The target is a bacterial DUF4926 domain-containing protein, possibly just one domain of it. The binding site spans several strands and neighbouring loops, mixing hydrophobic side chains with histidines and acidic residues.

Target sequence: MNFKELETVVLNRDLPEHRLRQGDLGAVVHVYEPDGLEVEFVSASGKTEALVTLKSSDVRAVADGDLVAVRRLDRSA

Starting antibody Fv: VH: EVQLVESGGGLVQPGGSLRLSCAASGFTFSDYIIHWVRQAPGKGLEWVASIYPDNGRTSYADSVKGRFTISADTSKNTAYLQMNSLRAEDTAVYYCARFYQFTLRVKDKTAYWGQGTLVTVSS VL: DIQMTQSPSSLSASVGDRVTITCRASQSDVFILAWYQQKPGKAPKLLIYSATSLASGVPSRFSGSRSGTDFTLTISSLQPEDFATYYCQQRDGTTYVATFGQGTKVEIK

Co-folded model of the target and the binder:
């Protein structure tokens, strides 16, 4: 799949070291050759929760059937 | 203009401590990841630690984990490197730097480095 | 950690020569790849970002390329101001760990 800068994507796997889970929404902020993406995940307050380099296979595009929901961050150490 | 100015280097005995400072100006400090990179005399570059001031996230090279702590004070536009349990192999010029990065707020296609501060760990 | 093996460690060249320097990554998931130039007593200067993109204010004689795990810096026509040491750098965008190659010293003649 080809993704564009500023496109919203859905995370396809857990990233526990970043407190992220499959289904979290992020924004593509840069595209790397051949299949890399810089993805920013922002909390509801506007803080950068994570800035992560992912493969394009680690995300999917938002689909028409998606319902946006709120997930609270984990409190574990 | 963007500036990064390191300070706090000096001579210290093994097992001792130093705190380095990186005073930043000319940019919105909290928007940029700040890095420490060191270079031993006559040697190559070695990344040491990073901090993202917006969220406080840090990372460290294995060689310094547990001994060094990076921090930032956004009210002073300053990053710090607290170096404890210093060893002879920590002897280097220490640079603070801002690498290229892409975020929602930033599309930075260049890098900025300070002039460096010398840390010498010797008996 | 991803290792970056840089070659050659040094080279001699004349003004006007085409120069190539290579870094090999220990694994294929390297995306945040930069090339730096460093002159004695000075901080490094960014030349190339994202493996192939020219940094702001850098002359067009510098270029970067990628083939699999091999990354190449090319200087198409060496100038007197290009005699320096060159480093590749990768950053792991997940762990935030970074590594530099050991450097390539480019000398006159």
């Amino acid at each position: 799949m080809n993704f564009k800068e500023l496109e919203t994507v859905v995370l396809n796997r857990d990233l526990p070291e970043h407190r992220l889970r499959q289904g979290d929404l992020g924004a593509v902020v840069h595209v790397y050759e051949p299949d890399g993406l810089e993805v920013e995940f922002v909390s509801a307050s506007g803080k950068t929760e994570a800035l992560v380099t992912l493969k394009s296979s680690d995300v999917r595009a938002v689909a028409d059937g998606d319902l946006v929901a709120v997930r609270r961050l984990d409190r574990s150490a | 203009e963007v500036q990064l100015v390191e300070s706090g280097g000096g001579l210290v005995q093994p097992g001792g401590s130093l705190r380095l400072s990186c005073a930043a100006s000319g940019f919105t400090f909290s928007d940029y990841i700040i890095h420490w990179v060191r270079q031993a005399p006559g040697k190559g570059l070695e990344w040491v630690a990073s901090i993202y001031p917006d969220n406080g996230r840090t990372s460290y090279a294995d060689s310094v984990k547990g001994r060094f702590t990076i921090s930032a004070d956004t009210s002073k536009n300053t990053a710090y490197l607290q170096m404890n349990s210093l060893r002879a192999e920590d002897t280097a010029v220490y640079y603070c730097a801002r690498f290229y990065q892409f975020t929602l707020r930033v599309k930075d296609k260049t890098a900025y480095w300070g002039q460096g501060t010398l840390v010498t760990v010797s008996s | 950690d991803i290792q970056m093996t840089q070659s050659p460690s040094s080279l001699s060249a004349s003004v006007g020569d085409r120069v190539t320097i290579t870094c090999r990554a220990s694994q294929s998931d390297v995306f945040i790849l930069a090339w730096y130039q460093q002159k004695p007593g000075k901080a490094p200067k960014l030349l190339i970002y994202s493996a192939t993109s020219l940094a702001s204010g850098v002359p067009s004689r510098f270029s970067g390329s990628r083939s699999g795990t091999d990354f190449t810096l090319t200087i198409s026509s060496l100038q007197p101001e290009d005699f320096a040491t060159y480093y590749c750098q990768q950053r792991d965008g997940t762990t935030y760990v970074a590594t530099f190659g050991q450097g390539t010293k480019v000398e006159i003649k």

All structures and binding outcomes here are computed, and none is measured. H: and L: mark the antibody's heavy and light chains, each numbered sequentially, and unprefixed residues belong to the target. The starting Fv serves as the current lead until a candidate outranks it.

## Candidate 1

H:Tyr52Arg/H:Phe102Gly/L:Gly93Ser: predicted binding deteriorates sharply versus the current lead. In the lead, H:Tyr52 (CDR-H2) rests on Thr48, H:Phe102 (CDR-H3) covers Val29 and His30, and L:Gly93 (CDR-L3) makes a backbone-to-backbone hydrogen bond with Thr53. Removing two aromatic rings plausibly costs packing, but the variant has no reliable docked structure to check.

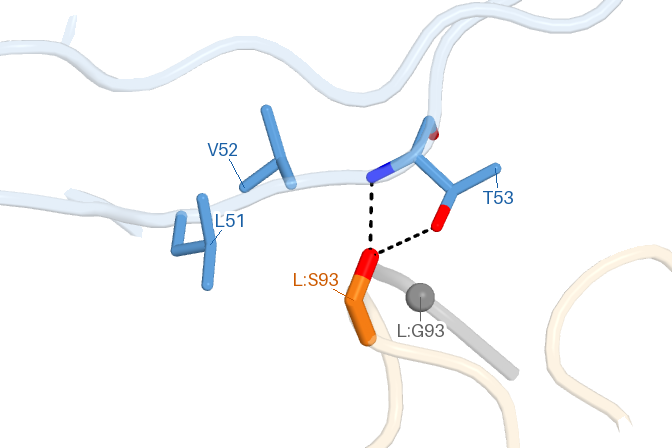
L:Gly93Ser near Leu51, Val52 and Thr53, with the old side chain gray, the new one orange and target residues blue. In every panel, a dashed line is a polar contact in that particular model; only those that persist from model to model count as bonds in the text.

## Candidate 2

Benchmarked against the current lead, H:Tyr52Leu/L:Phe31Val/L:Ser50Leu ranks far lower for predicted binding. L:Phe31 (CDR-L1) normally lies across the Tyr32 to Gly36 stretch, Thr53 and Lys55, more surface than valine is likely to cover. Leucine cannot reproduce the hydrogen bond from L:Ser50 (CDR-L2) to His30, and the H:Tyr52 ring goes too. Again, no trustworthy pose emerges.

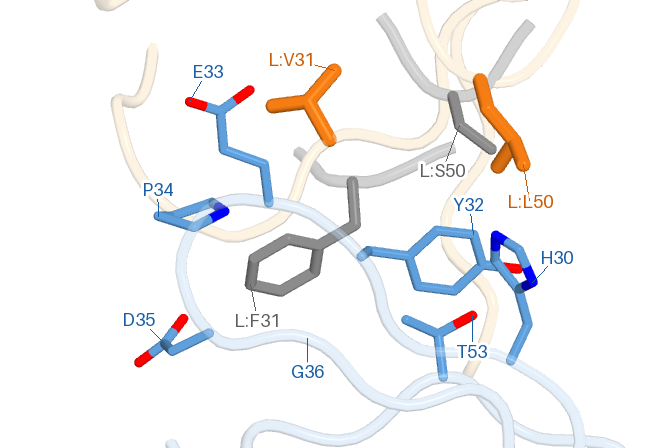
L:Phe31Val and L:Ser50Leu beside His30, Tyr32, Pro34 and Thr53.

## Candidate 3

After H:Tyr52Trp/H:Arg57Thr/H:Thr103Asp, the binder is predicted to bind more loosely than the current lead. Tryptophan keeps Thr48 and adds Leu51, but threonine only grazes Glu17, whose backbone H:Arg57 (CDR-H2) hydrogen bonds in the lead. H:Thr103 (CDR-H3) gives up its Leu51 packing for a carboxylate near Glu40. Repulsion there may contribute.

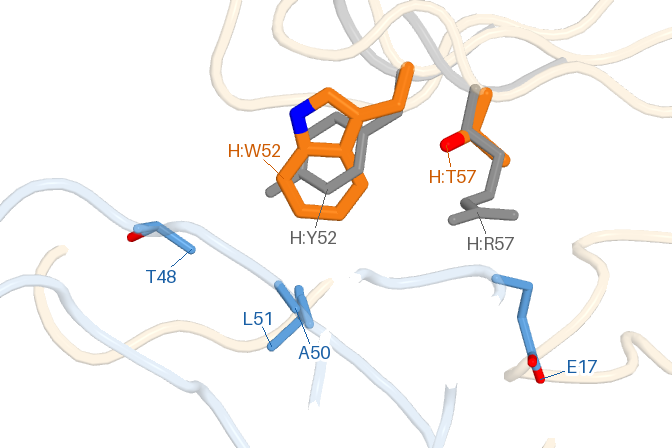
H:Tyr52Trp and H:Arg57Thr near Glu17, Thr48 and Leu51, with the old binder overlaid on the new pose.

## Candidate 4

The L:Thr94Ile variant is predicted to bind the target more strongly than the current lead. This CDR-L3 residue keeps its backbone hydrogen bond to His18, loses a bond to the Thr53 backbone and now packs against Glu17. Glutamate has a nonpolar stem, so the extra hydrocarbon contact may outweigh the lost bond. This becomes the current lead.

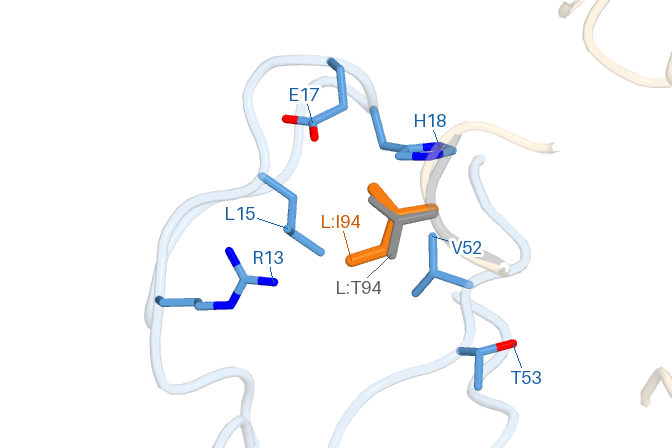
L:Thr94Ile among Leu15, Glu17, His18 and Thr53.

## Candidate 5

The computed verdict on H:Asp54Lys/H:Thr103Asp/H:Leu104Ala is greatly reduced binding. In the lead, H:Leu104 sits against Ala27, Val29 and Glu40, with a backbone hydrogen bond to Glu40. Now neither it nor H:103 holds a steady contact, and the H:Lys107 salt bridge to Glu5 disappears, suggesting that CDR-H3 loses its grip. In CDR-H2, lysine replaces a hydrogen bond to the Thr48 backbone with simple packing.

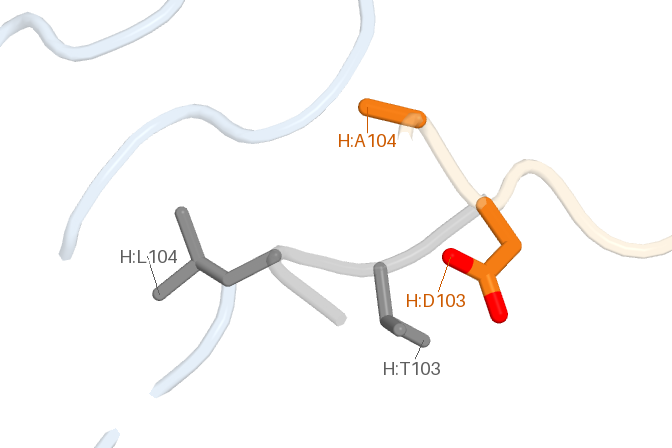
H:Leu104Ala and H:Thr103Asp, with the old binder overlaid on the new pose and no target residue close enough to draw.

## Candidate 6

H:Arg57Glu/H:Phe102His/L:Asp29Met: modelled binding falls steeply against the current lead. Glutamate hydrogen bonds to His18 but gives up the Glu17 backbone and brings negative charge toward an acidic residue. Histidine retains His30 while losing Val29. In CDR-L1, methionine touches Lys55 without aspartate's salt bridge. Any of these could contribute.

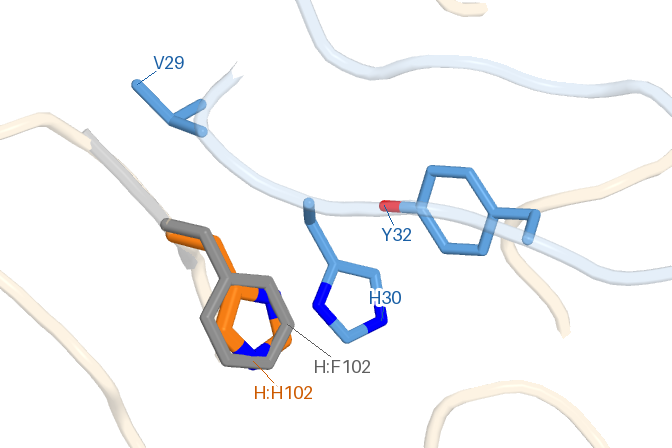
H:Phe102His beside Val29, His30 and Tyr32.

## Candidate 7

Set against the current lead, H:Arg57Gly ranks lower for predicted binding. Arginine bonds to the Glu17 backbone and leans on His18, whereas glycine makes no lasting contact. As a lone change, this suggests that reaching that loop is worthwhile, although glycine may also loosen CDR-H2.

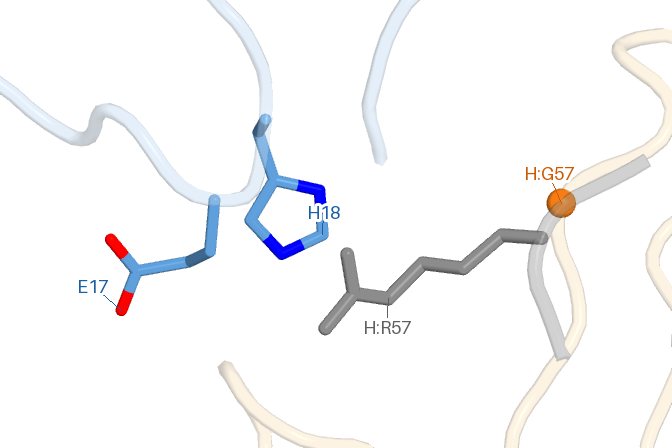
H:Arg57Gly opposite Glu17 and His18.

## Candidate 8

After H:Lys107Arg, the binder is expected to bind about as before. Arginine preserves this CDR-H3 position's salt bridge with Glu5 and adds a hydrogen bond to the Val29 backbone, while L:Phe31 slips off Pro34. Either positive side chain seems adequate, and the lead keeps lysine.

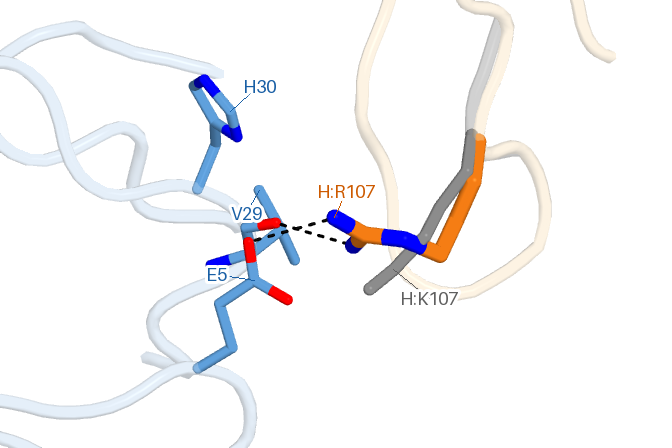
H:Lys107Arg near Glu5, Val29 and His30.

## Candidate 9

The H:Asp54Ser/H:Arg57Tyr/L:Ile32Asn variant is modelled as a stronger binder than the current lead. Serine keeps the bond to the Thr48 backbone and adds one from its own backbone to Lys47. Tyrosine packs against both Glu17 and His18. In CDR-L1, asparagine retains isoleucine's Tyr32 packing and adds hydrogen bonds to Tyr32 and Thr53, a natural match for hydroxyl-bearing residues. The credit cannot be divided, and all three enter the lead.

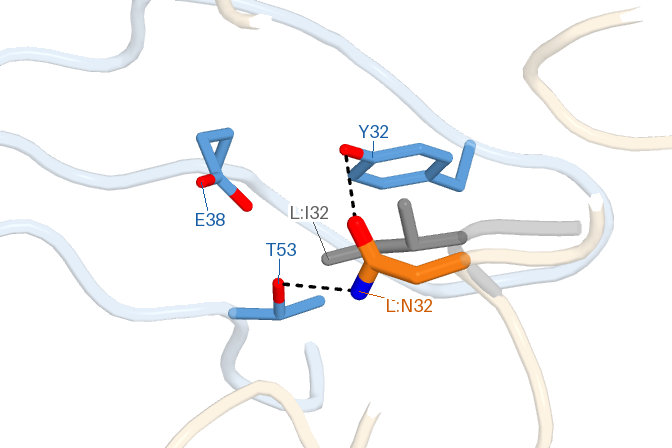
L:Ile32Asn beside Tyr32, Glu38 and Thr53.

## Candidate 10

The predicted verdict on H:Ser54Phe/H:Tyr57Asn/H:Phe102Leu is much weaker binding. A bulky ring replaces the small residue beside Lys47 and Thr48, while the rings against Glu17/His18 and Val29/His30 are removed. Poorer shape matching is plausible, but the pose is too uncertain to show it.

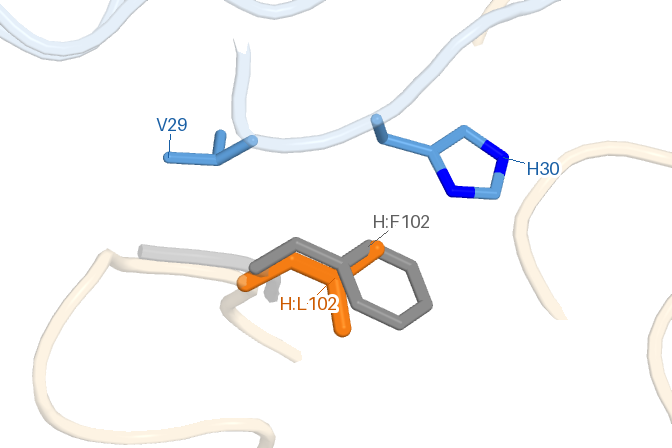
H:Phe102Leu near Val29 and His30.

## Candidate 11

H:Tyr57Phe/H:Thr103Asp/L:Asn32Leu: expected binding declines versus the current lead. Phenylalanine preserves the Glu17 and His18 packing. Aspartate, however, abandons threonine's contacts with Glu40 and Leu51, and leucine touches Tyr32 and Thr53 without hydrogen bonding to them. Those two changes are the likelier causes, though H:Tyr52 also shifts from Thr48 and Leu51 to Ala50.

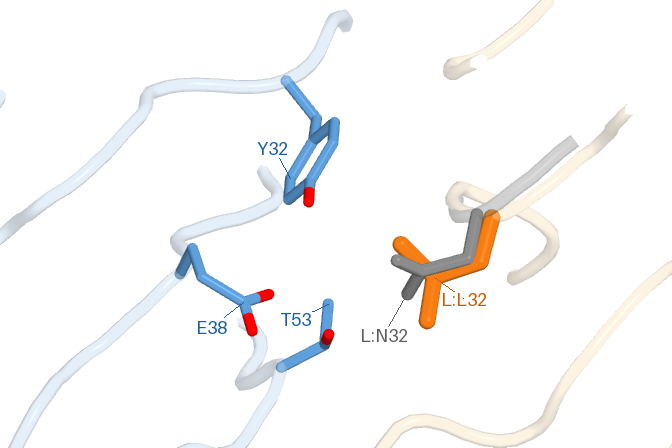
L:Asn32Leu beside Tyr32, Glu38 and Thr53.

## Candidate 12

Benchmarked against the current lead, H:Ser54Trp/H:Tyr100Phe/L:Ile94Gln ranks much lower for computed binding. Tryptophan trades serine's hydrogen bonds for packing on Lys47 and Glu49 and a bond to Glu49. H:100 (CDR-H3) loses its faint touch on Tyr32, while glutamine keeps the His18 bond and adds one to the Thr53 backbone. With gains as well as losses, the contacts do not explain so large a drop.

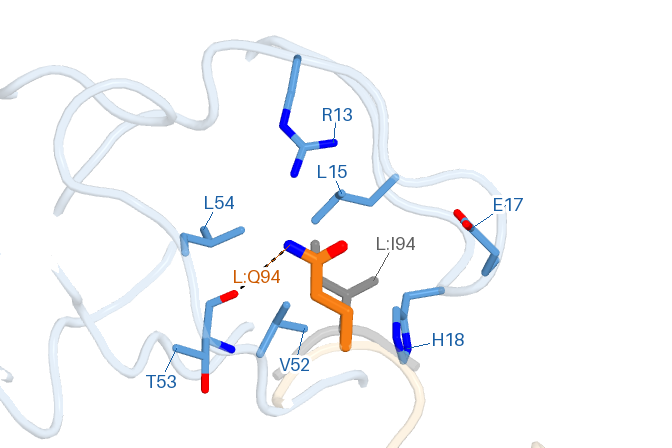
L:Ile94Gln among Glu17, His18, Thr53 and Leu54.

## Candidate 13

After H:Asn55Asp, the binder is predicted to bind less tightly than the current lead. This CDR-H2 residue still packs on Glu49 but loses its hydrogen bond to that residue's backbone, bonding with His18 and Arg19 instead. Aspartate lacks asparagine's side-chain donor and places a negative charge beside a glutamate, which may outweigh the new bonds.

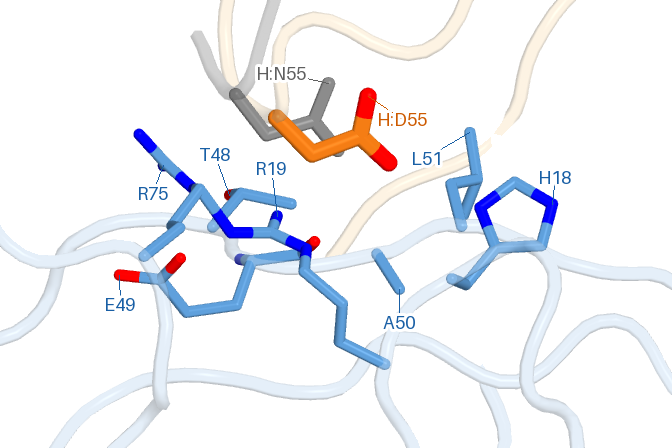
H:Asn55Asp near His18, Arg19 and Glu49.

## Candidate 14

The H:Leu104Arg variant is predicted to be roughly equivalent to the current lead. Arginine keeps the backbone bond and packing with Glu40, adding a salt bridge to it, contact with Val42 and a bond to the Gly46 backbone. It loses Ala27 and Val29, so the gains apparently just offset the lost hydrophobic packing. The lead keeps leucine.

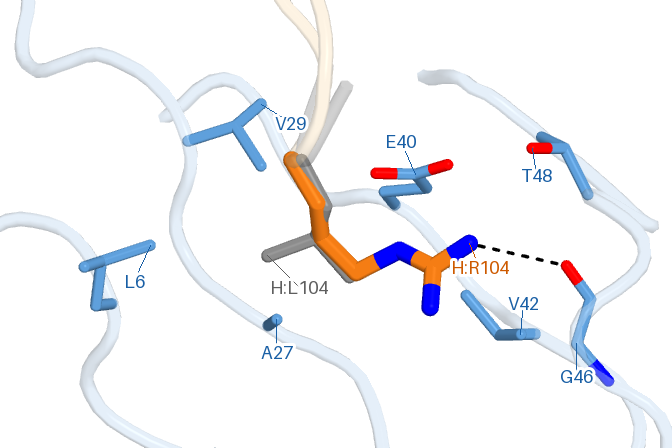
H:Leu104Arg among Ala27, Val29, Glu40, Val42 and Gly46.

## Candidate 15

The modelled verdict on H:Tyr57Ala/L:Asn32Leu/L:Tyr96His is reduced binding. Alanine hardly reaches Glu17 and His18, and leucine again forfeits the hydrogen bonds to Tyr32 and Thr53. In CDR-L3, the shorter histidine loses tyrosine's bond to the Leu51 backbone. Each change removes something, so none can be singled out.

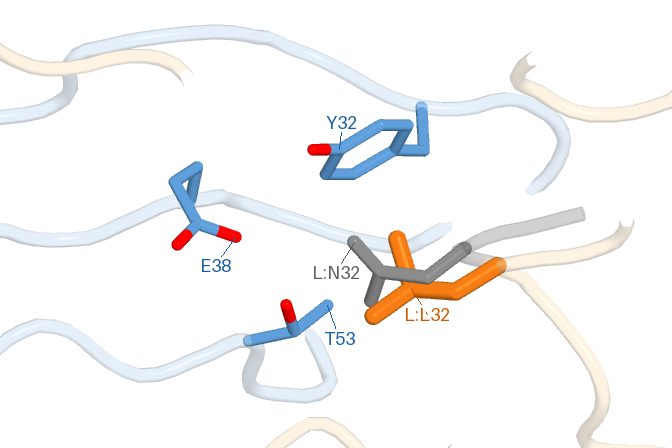
L:Asn32Leu next to Tyr32, Glu38 and Thr53.

## Candidate 16

L:Ser50Thr: predicted binding holds about steady versus the current lead. Threonine stays against Tyr32 but drops the hydrogen bond to His30, and L:Phe31 loses Lys55. That suggests neither contact is essential, and serine stays.

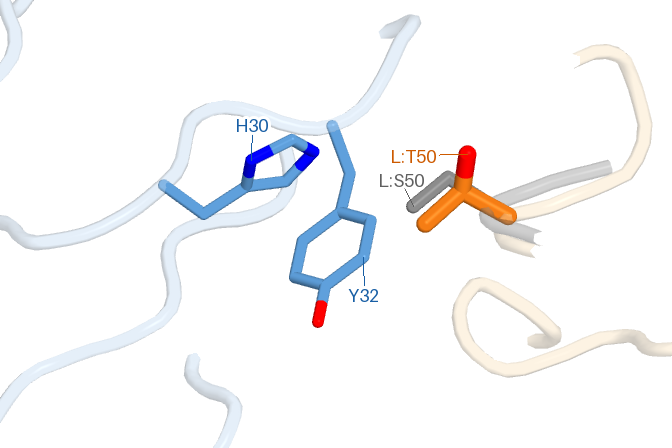
L:Ser50Thr beside His30 and Tyr32.

## Candidate 17

Compared with the current lead, H:Ile33Arg/H:Ser54His/L:Gly93Asp ranks far lower for predicted binding. H:33 (CDR-H1) loses a marginal Leu51 contact. Histidine, like tryptophan earlier, exchanges serine's bonds for contacts with Lys47 and Glu49. Aspartate touches Val52 and hydrogen bonds to Thr53, but loses glycine's backbone pairing and sits near Glu38. Repulsion and disturbed backbone geometry are both plausible costs.

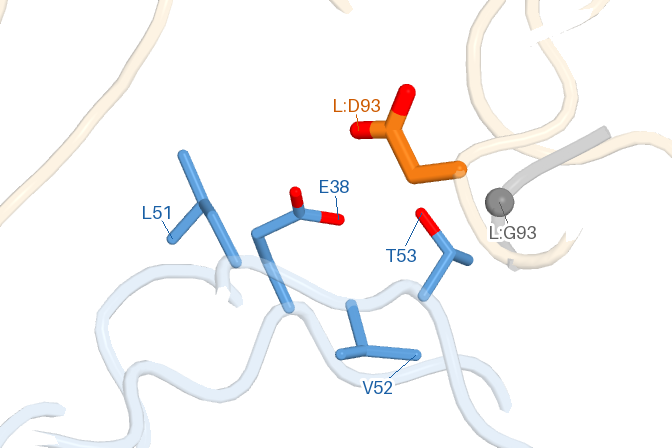
L:Gly93Asp near Glu38, Val52 and Thr53.

## Candidate 18

After H:Pro53Ala/H:Leu104Arg/L:Leu33Phe, the binder is predicted to bind more tightly than the current lead. Arginine forms the Glu40 salt bridge and reaches Val42, this time retaining Ala27. Neither H:53 (CDR-H2) nor L:33 (CDR-L1) steadily touches the target, before or after. Since arginine alone made little difference, they may help indirectly by adjusting the loops. Consistent with that, H:Tyr52 gains Ala50, H:Asn55 bonds to His18, and H:Tyr100 settles on Tyr32. All three changes are kept.

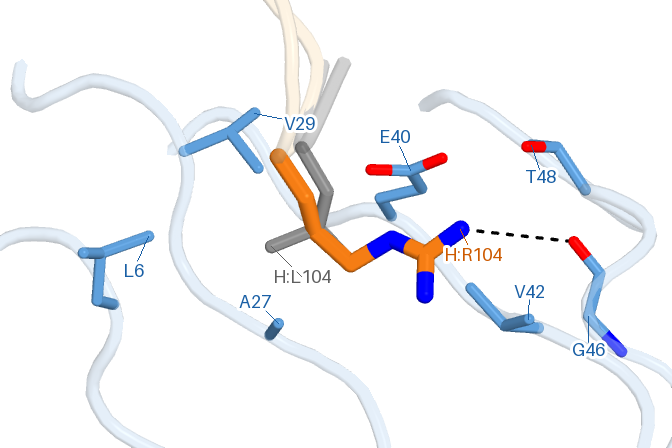
H:Leu104Arg beside Ala27, Glu40 and Val42.

## The resulting design

Candidate 18 is the best overall, with a confidently modelled interface and predicted binding far above the start. It carries H:Pro53Ala/H:Asp54Ser/H:Arg57Tyr/H:Leu104Arg and L:Ile32Asn/L:Leu33Phe/L:Thr94Ile.

Final Fv: VH: EVQLVESGGGLVQPGGSLRLSCAASGFTFSDYIIHWVRQAPGKGLEWVASIYASNGYTSYADSVKGRFTISADTSKNTAYLQMNSLRAEDTAVYYCARFYQFTRRVKDKTAYWGQGTLVTVSS VL: DIQMTQSPSSLSASVGDRVTITCRASQSDVFNFAWYQQKPGKAPKLLIYSATSLASGVPSRFSGSRSGTDFTLTISSLQPEDFATYYCQQRDGITYVATFGQGTKVEIK

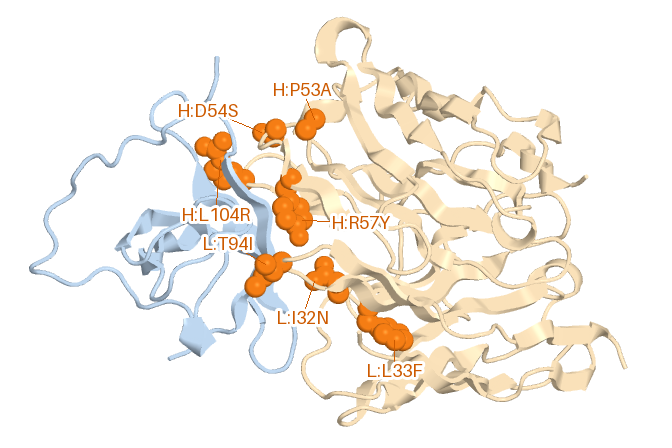
The whole final complex, with the target pale blue, the binder pale orange and side chains that differ from the start as orange spheres.

## What this target wants

The predictions favor broad packing supported by well-placed hydrogen bonds. Aromatic rings cover much of the site: L:Phe31 on the Tyr32 to Gly36 stretch, H:Phe102 on Val29 and His30, and H:Tyr52 on Thr48, Ala50 and Leu51. None was changed alone, so their individual importance is inferred. The Glu17/His18 loop appears to reward a large side chain at H:57 and isoleucine at L:94.

Small or neutral polar residues are favored at the hydrogen-bonding positions: serine at H:54, asparagine at H:55 and L:32, and glycine at L:93 for backbone pairing with Thr53. L:Tyr96 supplies the reach to the Leu51 backbone. Lysine or arginine at H:107 suits Glu5, and H:104 accepts leucine or arginine, with arginine coming out ahead only alongside H:Ala53 and L:Phe33.

The predictions argue against acidic side chains at H:55, H:57, H:103 and L:93, all near target glutamates, and against bulky rings at H:54 or very small residues at H:57 and H:104. Only H:Asn55Asp and H:Arg57Gly isolate those penalties, so the rest are patterns drawn from combined changes.